Mutating a nanobody against the HEPN domain-containing protein pEK499-p136

The target was pEK499-p136, a HEPN domain-containing protein from Eubacteriales, possibly represented here by just one domain.

Target sequence: MQISDIKSNQIKPFEIENDKLTRLFSFFLHTAPTIDSASASIIDSGRLQRNWDTFISSVSNDCFVFLAPNCVIERYFEKYNLHNEANINRRSKGFICKRKVNTEKDYECVLRHLRNAIAHSNVYMNDAGNRKYILFEDFNKTKKQSSIILLSQADLARLKKEIMK

Starting nanobody, numbered sequentially along the chain: QVQLVESGGGLVQAGDSLRLSCAASGRSFIDVLMGWFRQAPGKERERVASIIVTDGSTDYADSVKGRFTISRDNAKRTLYLQMNTLKPEDTAVYYCAALTAEGKIYWGQGTQVTVSS

Predicted complex (target, then binder):
Amino acid sequence: MQISDIKSNQIKPFEIENDKLTRLFSFFLHTAPTIDSASASIIDSGRLQRNWDTFISSVSNDCFVFLAPNCVIERYFEKYNLHNEANINRRSKGFICKRKVNTEKDYECVLRHLRNAIAHSNVYMNDAGNRKYILFEDFNKTKKQSSIILLSQADLARLKKEIMK
Amino acid sequence: QVQLVESGGGLVQAGDSLRLSCAASGRSFIDVLMGWFRQAPGKERERVASIIVTDGSTDYADSVKGRFTISRDNAKRTLYLQMNTLKPEDTAVYYCAALTAEGKIYWGQGTQVTVSS
């Protein structure tokens, strides 16, 4: 299965019948701390950073890339196996996330792109063997791509669990 | 249970404006994402507009951009759709929907909008 095969199966948030998935999406839409969220975050930034570091350690970060706000992310897709022709296997996971500002923290950046992708229905899912893979895409106001994120449903659930500890 | 009730539908002429309302009743829930959908006869239900409740971010279908405006009054727990420059193609039953913090999805019963040429 290729990345392009996942993109053929768009998920629409209001049409999801899987309760586990809708609870995950509600978390990333509402509770997850992003740079754009109200400053009323209930968890302090030091704890959030430690929780993020735990999550990253658990999923291996070889394919996890943060770019400056002015970067063109598509030039990195092939290097990190996130181009359309890339084959999905058990090790397939990663993201390319463009920061909003240079001081945006890693977890804020990823969580912001996840929230935006869900809210704008730029979410795609397909199965490979026993695993469900979810592709998230985010675009800026001029419709230039600002993020691509490939995670299994299990890895997304682990992110939710770890970040709120 | 949360109940969503749409109002404000009716028969109007092309070029007119109409404002739809969606009131939440019953138990108090935290809404996370809300939206307006429409279904014309013989067609599938389609998204018209959505709003993230916490930060007010909106998204629109291309067919309504610049003509329709989604908004929410948080104190009244009421969702609005301001529809300007209506066209016959906008004729449909309009539904509101909400995704709650618990991950539950609720739909209203719908309100008819008919735009005559």

All structures and binding effects described here came from computation, and none was measured.

Round 1. The mutation A97K replaced a small alanine at the base of the binder's CDR3 that packed against target F14. The prediction for this variant was that it bound far worse than the starting design, and it was dropped. The lysine variant could not be placed reliably on the target. A long, charged side chain was probably a poor fit for a spot where a single methyl group had met an aromatic ring.

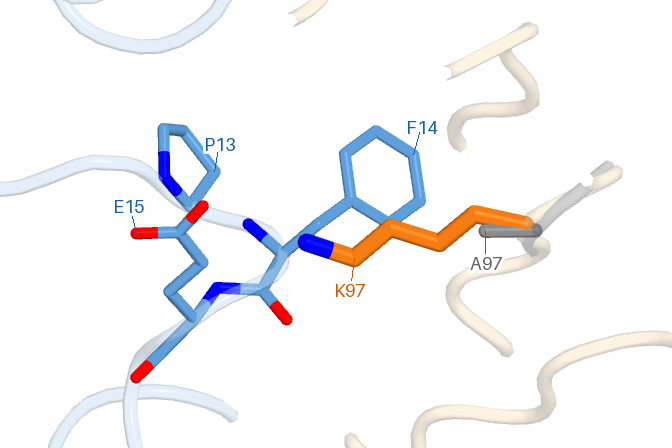
A97K near target P13, F14 and E15, with the variant laid onto the earlier pose, the old side chain in gray, the new one in orange and target residues in blue. Here and below, any dashes link polar atoms that lie close in one sampled model; a bond that most other predictions lack is treated as absent in the text.

Round 2. G35Q, D55N and I105T were made together. In the binder, G35 of CDR1 grazed target F14, D55 of CDR2 formed a salt bridge with target R115, and I105 of CDR3 packed against target F14 and T22. The variant was expected to bind far less tightly than the best design so far, and was set aside. It had no dependable binding pose. Glutamine added bulk near F14, asparagine removed the charge paired with R115, and threonine made a hydrophobic contact smaller and more polar. Any of these could have contributed.

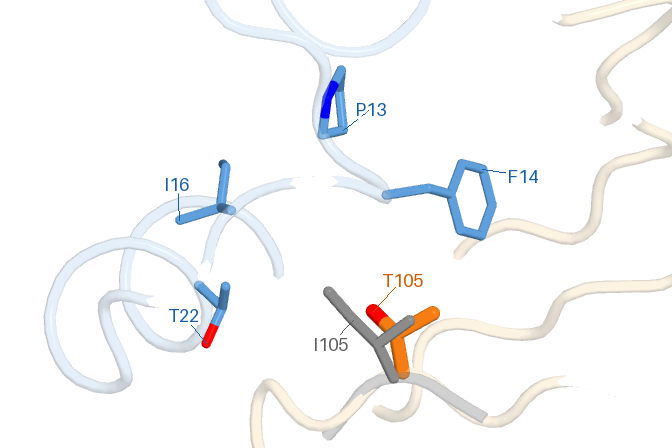
I105T near target P13, F14, I16 and T22, with the variant overlaid on the earlier pose.

Round 3. L33I changed a CDR1 leucine that lay against target F14 and L29. Predicted affinity fell sharply relative to the best design so far, so leucine stayed. No convincing complex emerged for the variant. Isoleucine has the same size as leucine and is similarly hydrophobic, but it branches closer to the backbone. The result suggested that this position depended on the shape of its side chain as well as on its nonpolar character.

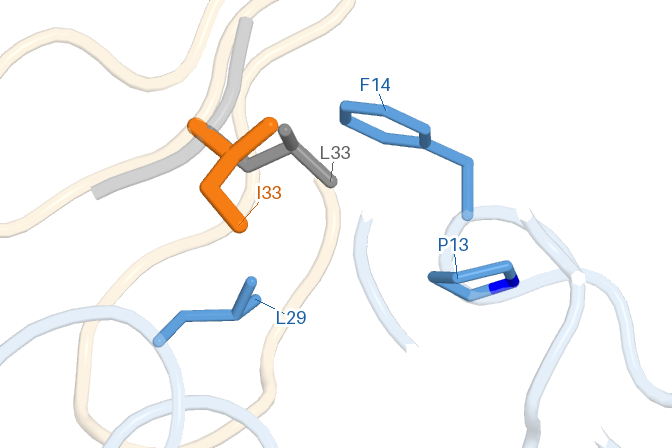
L33I superimposed on the earlier pose, with target P13, F14 and L29.

Round 4. T58A shortened a CDR2 threonine that only brushed target H120. The mutation was predicted to impair binding severely and was rejected. The variant's position on the target became uncertain, which so faint a contact did not explain. The polar side chain may have helped to support the binder's own structure around CDR2.

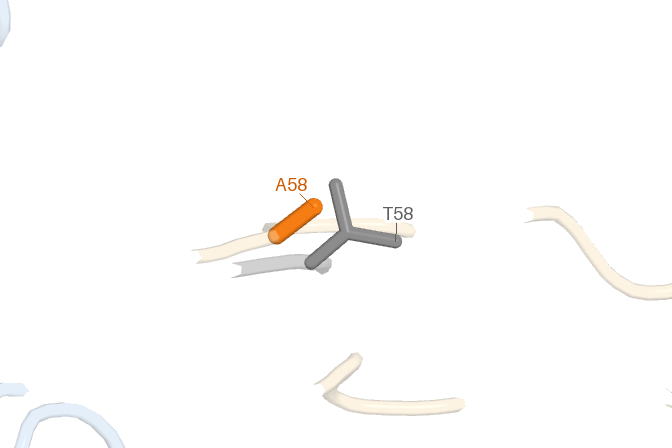
T58A, with no target residue near enough to be drawn.

Round 5. L99T and G103F both altered CDR3. Binder L99 made light contact with target F14, T22, S26 and L29, while the backbone of G103 was hydrogen-bonded to target T22. With the pair in place, the modelled binder fell far short of the best design so far, and neither mutation was kept. No trustworthy pose was found. A phenyl ring may have crowded the target helix where glycine had allowed a close approach, and threonine offered less nonpolar surface than leucine, but the effects could not be separated.

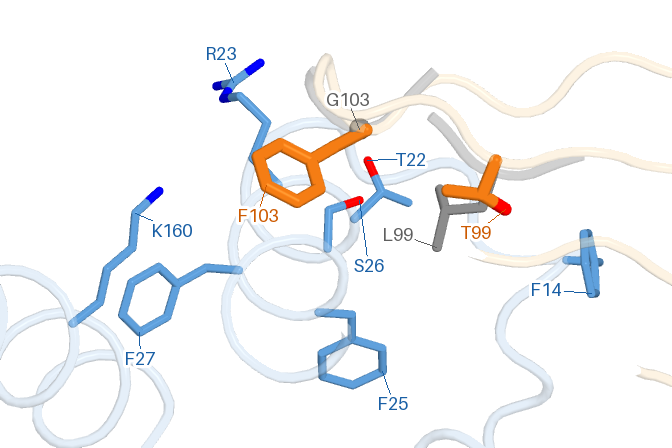
G103F and L99T laid onto the earlier pose, with target residues including F14, T22, R23 and S26.

Round 6. T54A and I105V each trimmed a binder side chain. T54 in CDR2 rested against target H30, and I105 against target F14 and T22. The computed effect on binding was unfavorable, and the pair was discarded. This variant also lacked a well-defined pose, so the loss of packing could only be inferred. Both replacements tried at position 105 were smaller than isoleucine and both appeared in poorer variants, although neither was tested alone.

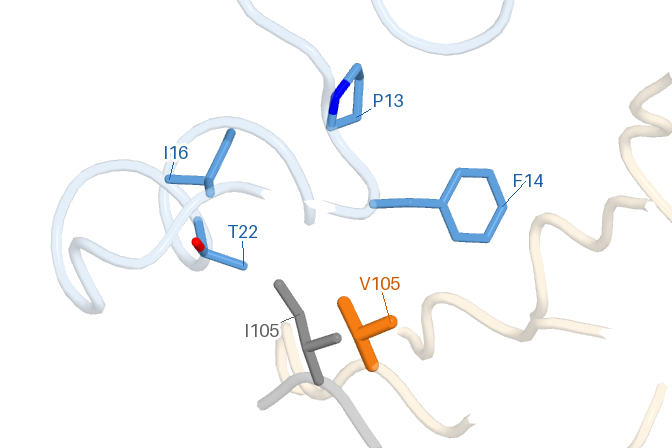
I105V with target P13, F14, I16 and T22.

Round 7. T58N returned to the CDR2 threonine at the fringe of target H120. Here the prediction was that the variant bound about as well as the best design so far, and threonine was retained. Asparagine made the same marginal contact with H120. Unlike alanine, both threonine and asparagine can form side-chain hydrogen bonds, so the position may have needed a small polar group more than any particular contact with the target.

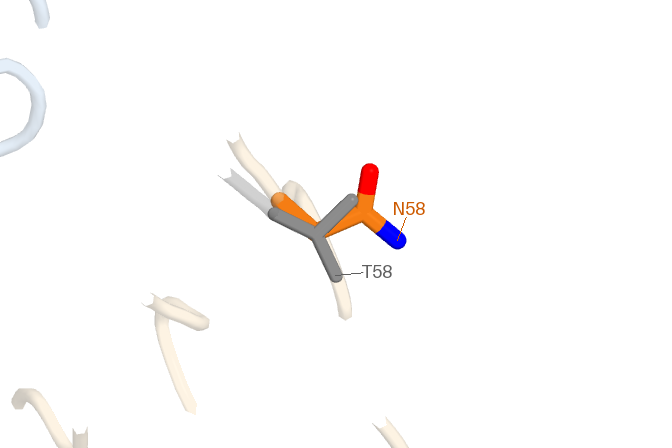
T58N, shown without target residues because none lay close enough.

Round 8. G103S changed only the CDR3 glycine whose backbone bonded to target T22. The variant was expected to bind much less tightly than the best design so far and was not carried forward. It could not be positioned on the target with any certainty. Serine can in principle make the same backbone hydrogen bonds as glycine, so the likelier problem was a lack of room, or a backbone conformation that glycine adopts more easily. Either would also fit the result with phenylalanine in round 5.

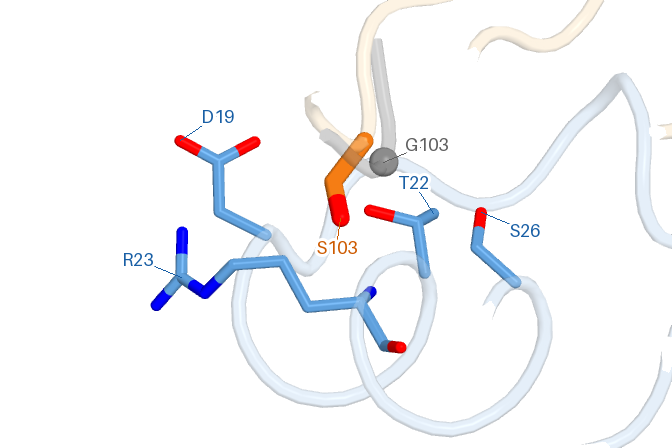
G103S overlaid on the earlier pose, beside target D19, T22, R23 and S26.

Round 9. S57D put an acidic side chain in place of a CDR2 serine that had no consistent contact with the target. Predicted affinity increased, and the variant became the best design so far. Binder D57 formed a hydrogen bond with target H120, and elsewhere binder L33 gained packing against target A119. Aspartate reaches farther than serine and is a good hydrogen-bond acceptor, which probably let it engage the histidine. Its negative charge may also have suited the neighborhood of target R115.

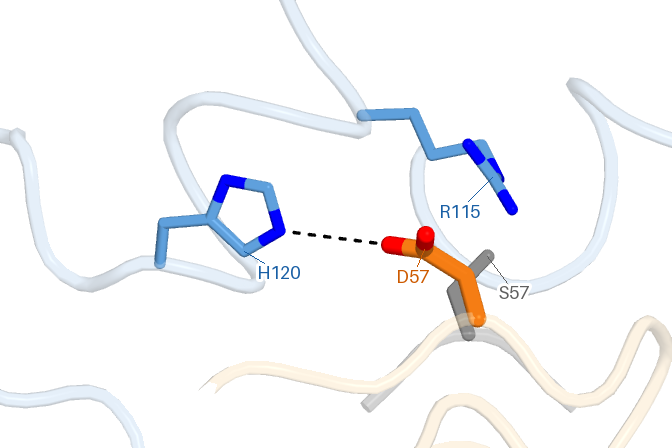
S57D with target R115 and H120.

Round 10. I30V and A97S were added to the D57 design. Binder I30 in CDR1 just reached target H30, and binder A97 packed against target F14. Together the mutations were predicted to weaken binding, and both were dropped. V30 still grazed H30 and S97 still packed against F14, so the contacts gave no clear explanation. A hydroxyl may have been less suitable than a plain methyl beside the aromatic ring, in keeping with the lysine result, but I30V could equally have been responsible.

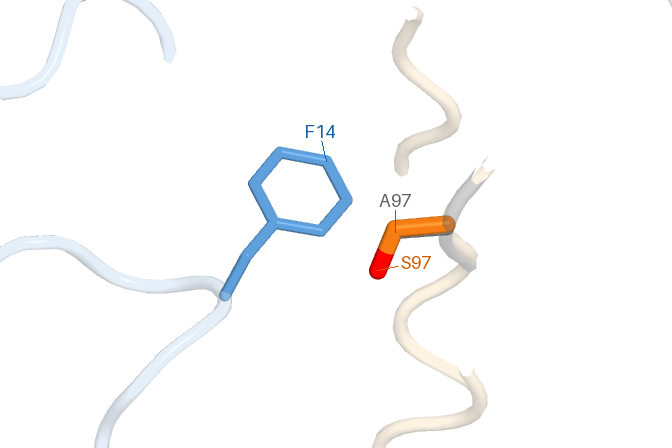
A97S next to target F14.

Round 11. G35Q, D59Q and G103K were combined. Binder G35 lay at the edge of target F14, D59 in CDR2 packed against target H120, and G103 made its backbone bond to target T22. With these in place, the binder was predicted to underperform the best design so far by a wide margin, and all were rejected. The binding pose was no longer well defined. Since even serine had been poorly tolerated at position 103, lysine there may have been enough to cause this, and little could be concluded about the glutamines.

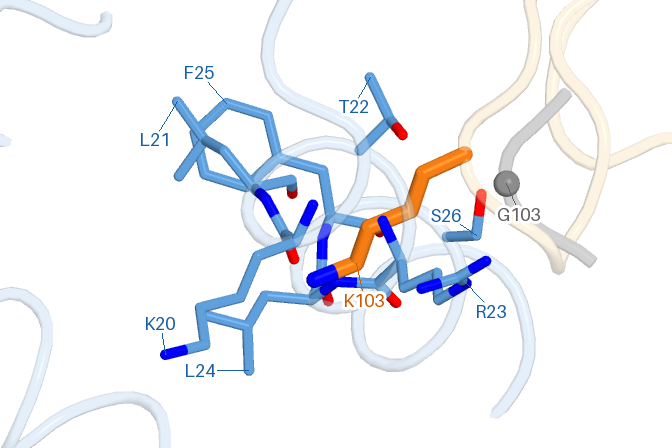
G103K laid onto the earlier pose, along target residues K20 to S26.

Round 12. A98V and L99F enlarged neighboring CDR3 residues. Binder A98 made slight contact with target F14, and L99 with target F14, T22, S26 and L29. The computed effect on binding was strongly unfavorable, so the D57 design stood. No reliable complex was obtained. Light contact did not necessarily mean spare room, and the larger side chains may have distorted CDR3 or pushed it away from the target. Neither mutation was tested separately.

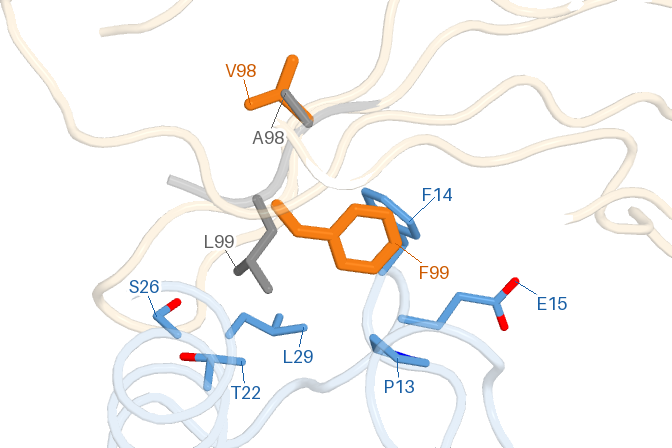
L99F and A98V superimposed on the earlier pose, with target residues including F14, T22, S26 and L29.

Round 13. I52L was made in CDR2, along with T100S and A101L in CDR3. Binder I52 packed against target R115 and A119, the backbone of T100 was hydrogen-bonded to target S26, and A101 only skimmed S26. The prediction was that this variant bound better, and it became the best design so far with all three mutations. L52 now packed against target L29 and R115, S100 preserved the backbone bond, and L101 reached target H30. The leucines plausibly extended the nonpolar contact along the helix carrying L29 and H30, although the gain could not be assigned to any one mutation.

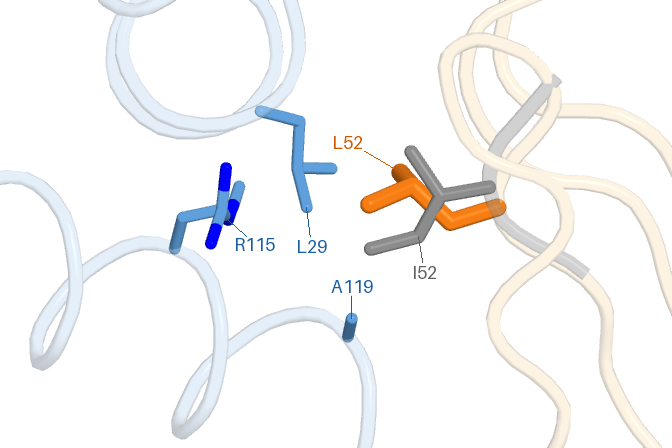
I52L with target L29, R115 and A119.

Round 14. F29V and D31F changed two CDR1 residues of the binder, neither of which touched the target consistently. The variant was expected to bind more tightly than the best design so far, and it took that design's place. V29 and F31 made no lasting target contacts either, so direct interactions did not account for the gain. The pair may have altered the shape of CDR1 and thereby how it presented V32 and L33.

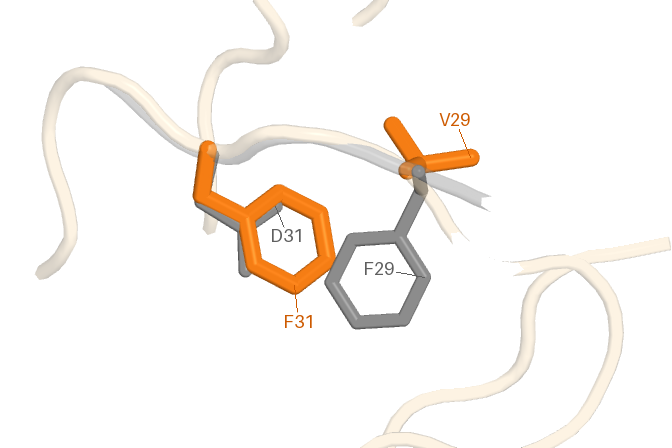
F29V and D31F, with no target residue close enough to appear.

Round 15. V32F and L52Q were tried together. By this stage binder V32 in CDR1 packed against target S26, L29 and H30, and binder L52 against target L29, R115 and A119. Predicted affinity decreased greatly relative to the best design so far, and the pair was rejected. The variant had no credible pose. Phenylalanine may have been too large for the valine's place against the helix, glutamine may have been too polar beside L29 and A119, or both.

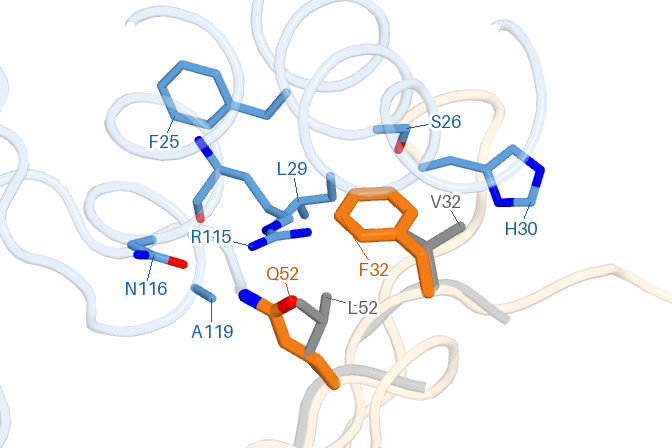
V32F and L52Q laid onto the earlier pose, with target residues including S26, L29, H30, R115 and A119.

The best design overall came from round 14 and carried F29V, D31F, I52L, S57D, T100S and A101L. It was predicted to bind far better than the starting nanobody, with moderate confidence in the modelled interface.

Final sequence: QVQLVESGGGLVQAGDSLRLSCAASGRSVIFVLMGWFRQAPGKERERVASILVTDGDTDYADSVKGRFTISRDNAKRTLYLQMNTLKPEDTAVYYCAALSLEGKIYWGQGTQVTVSS

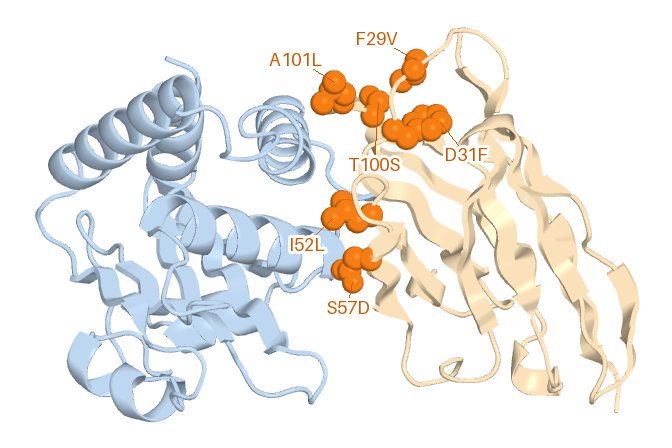
The whole final complex, with the target in pale blue, the binder in pale orange and the side chains that differ from the start as orange spheres.

The predictions favored a binder that surrounded target F14 with closely fitting nonpolar side chains. These were L33, F37, A97, I105 and W107, the last of which also hydrogen-bonded to the backbone of F14. Along the target helix from T22 to H30, they favored backbone hydrogen bonds from binder G103 and S100, with packing from V32, T54 and L101. At target L29, R115 and A119, the preferred design placed a leucine at binder position 52. Target H120 was best met by an aspartate at binder position 57, with D59 packed alongside and a small polar residue at 58. Binder V29 and F31 were favored as a pair, for reasons the contacts did not reveal.

The clearest changes to avoid, each tested alone, were lysine at binder position 97, isoleucine at 33, alanine at 58 and even a side chain as small as serine at 103. Added bulk at 32, 35, 98 or 99, a smaller residue at 54 or 105, and glutamine at 52 were disfavored only in combinations, so the predictions against them were less certain.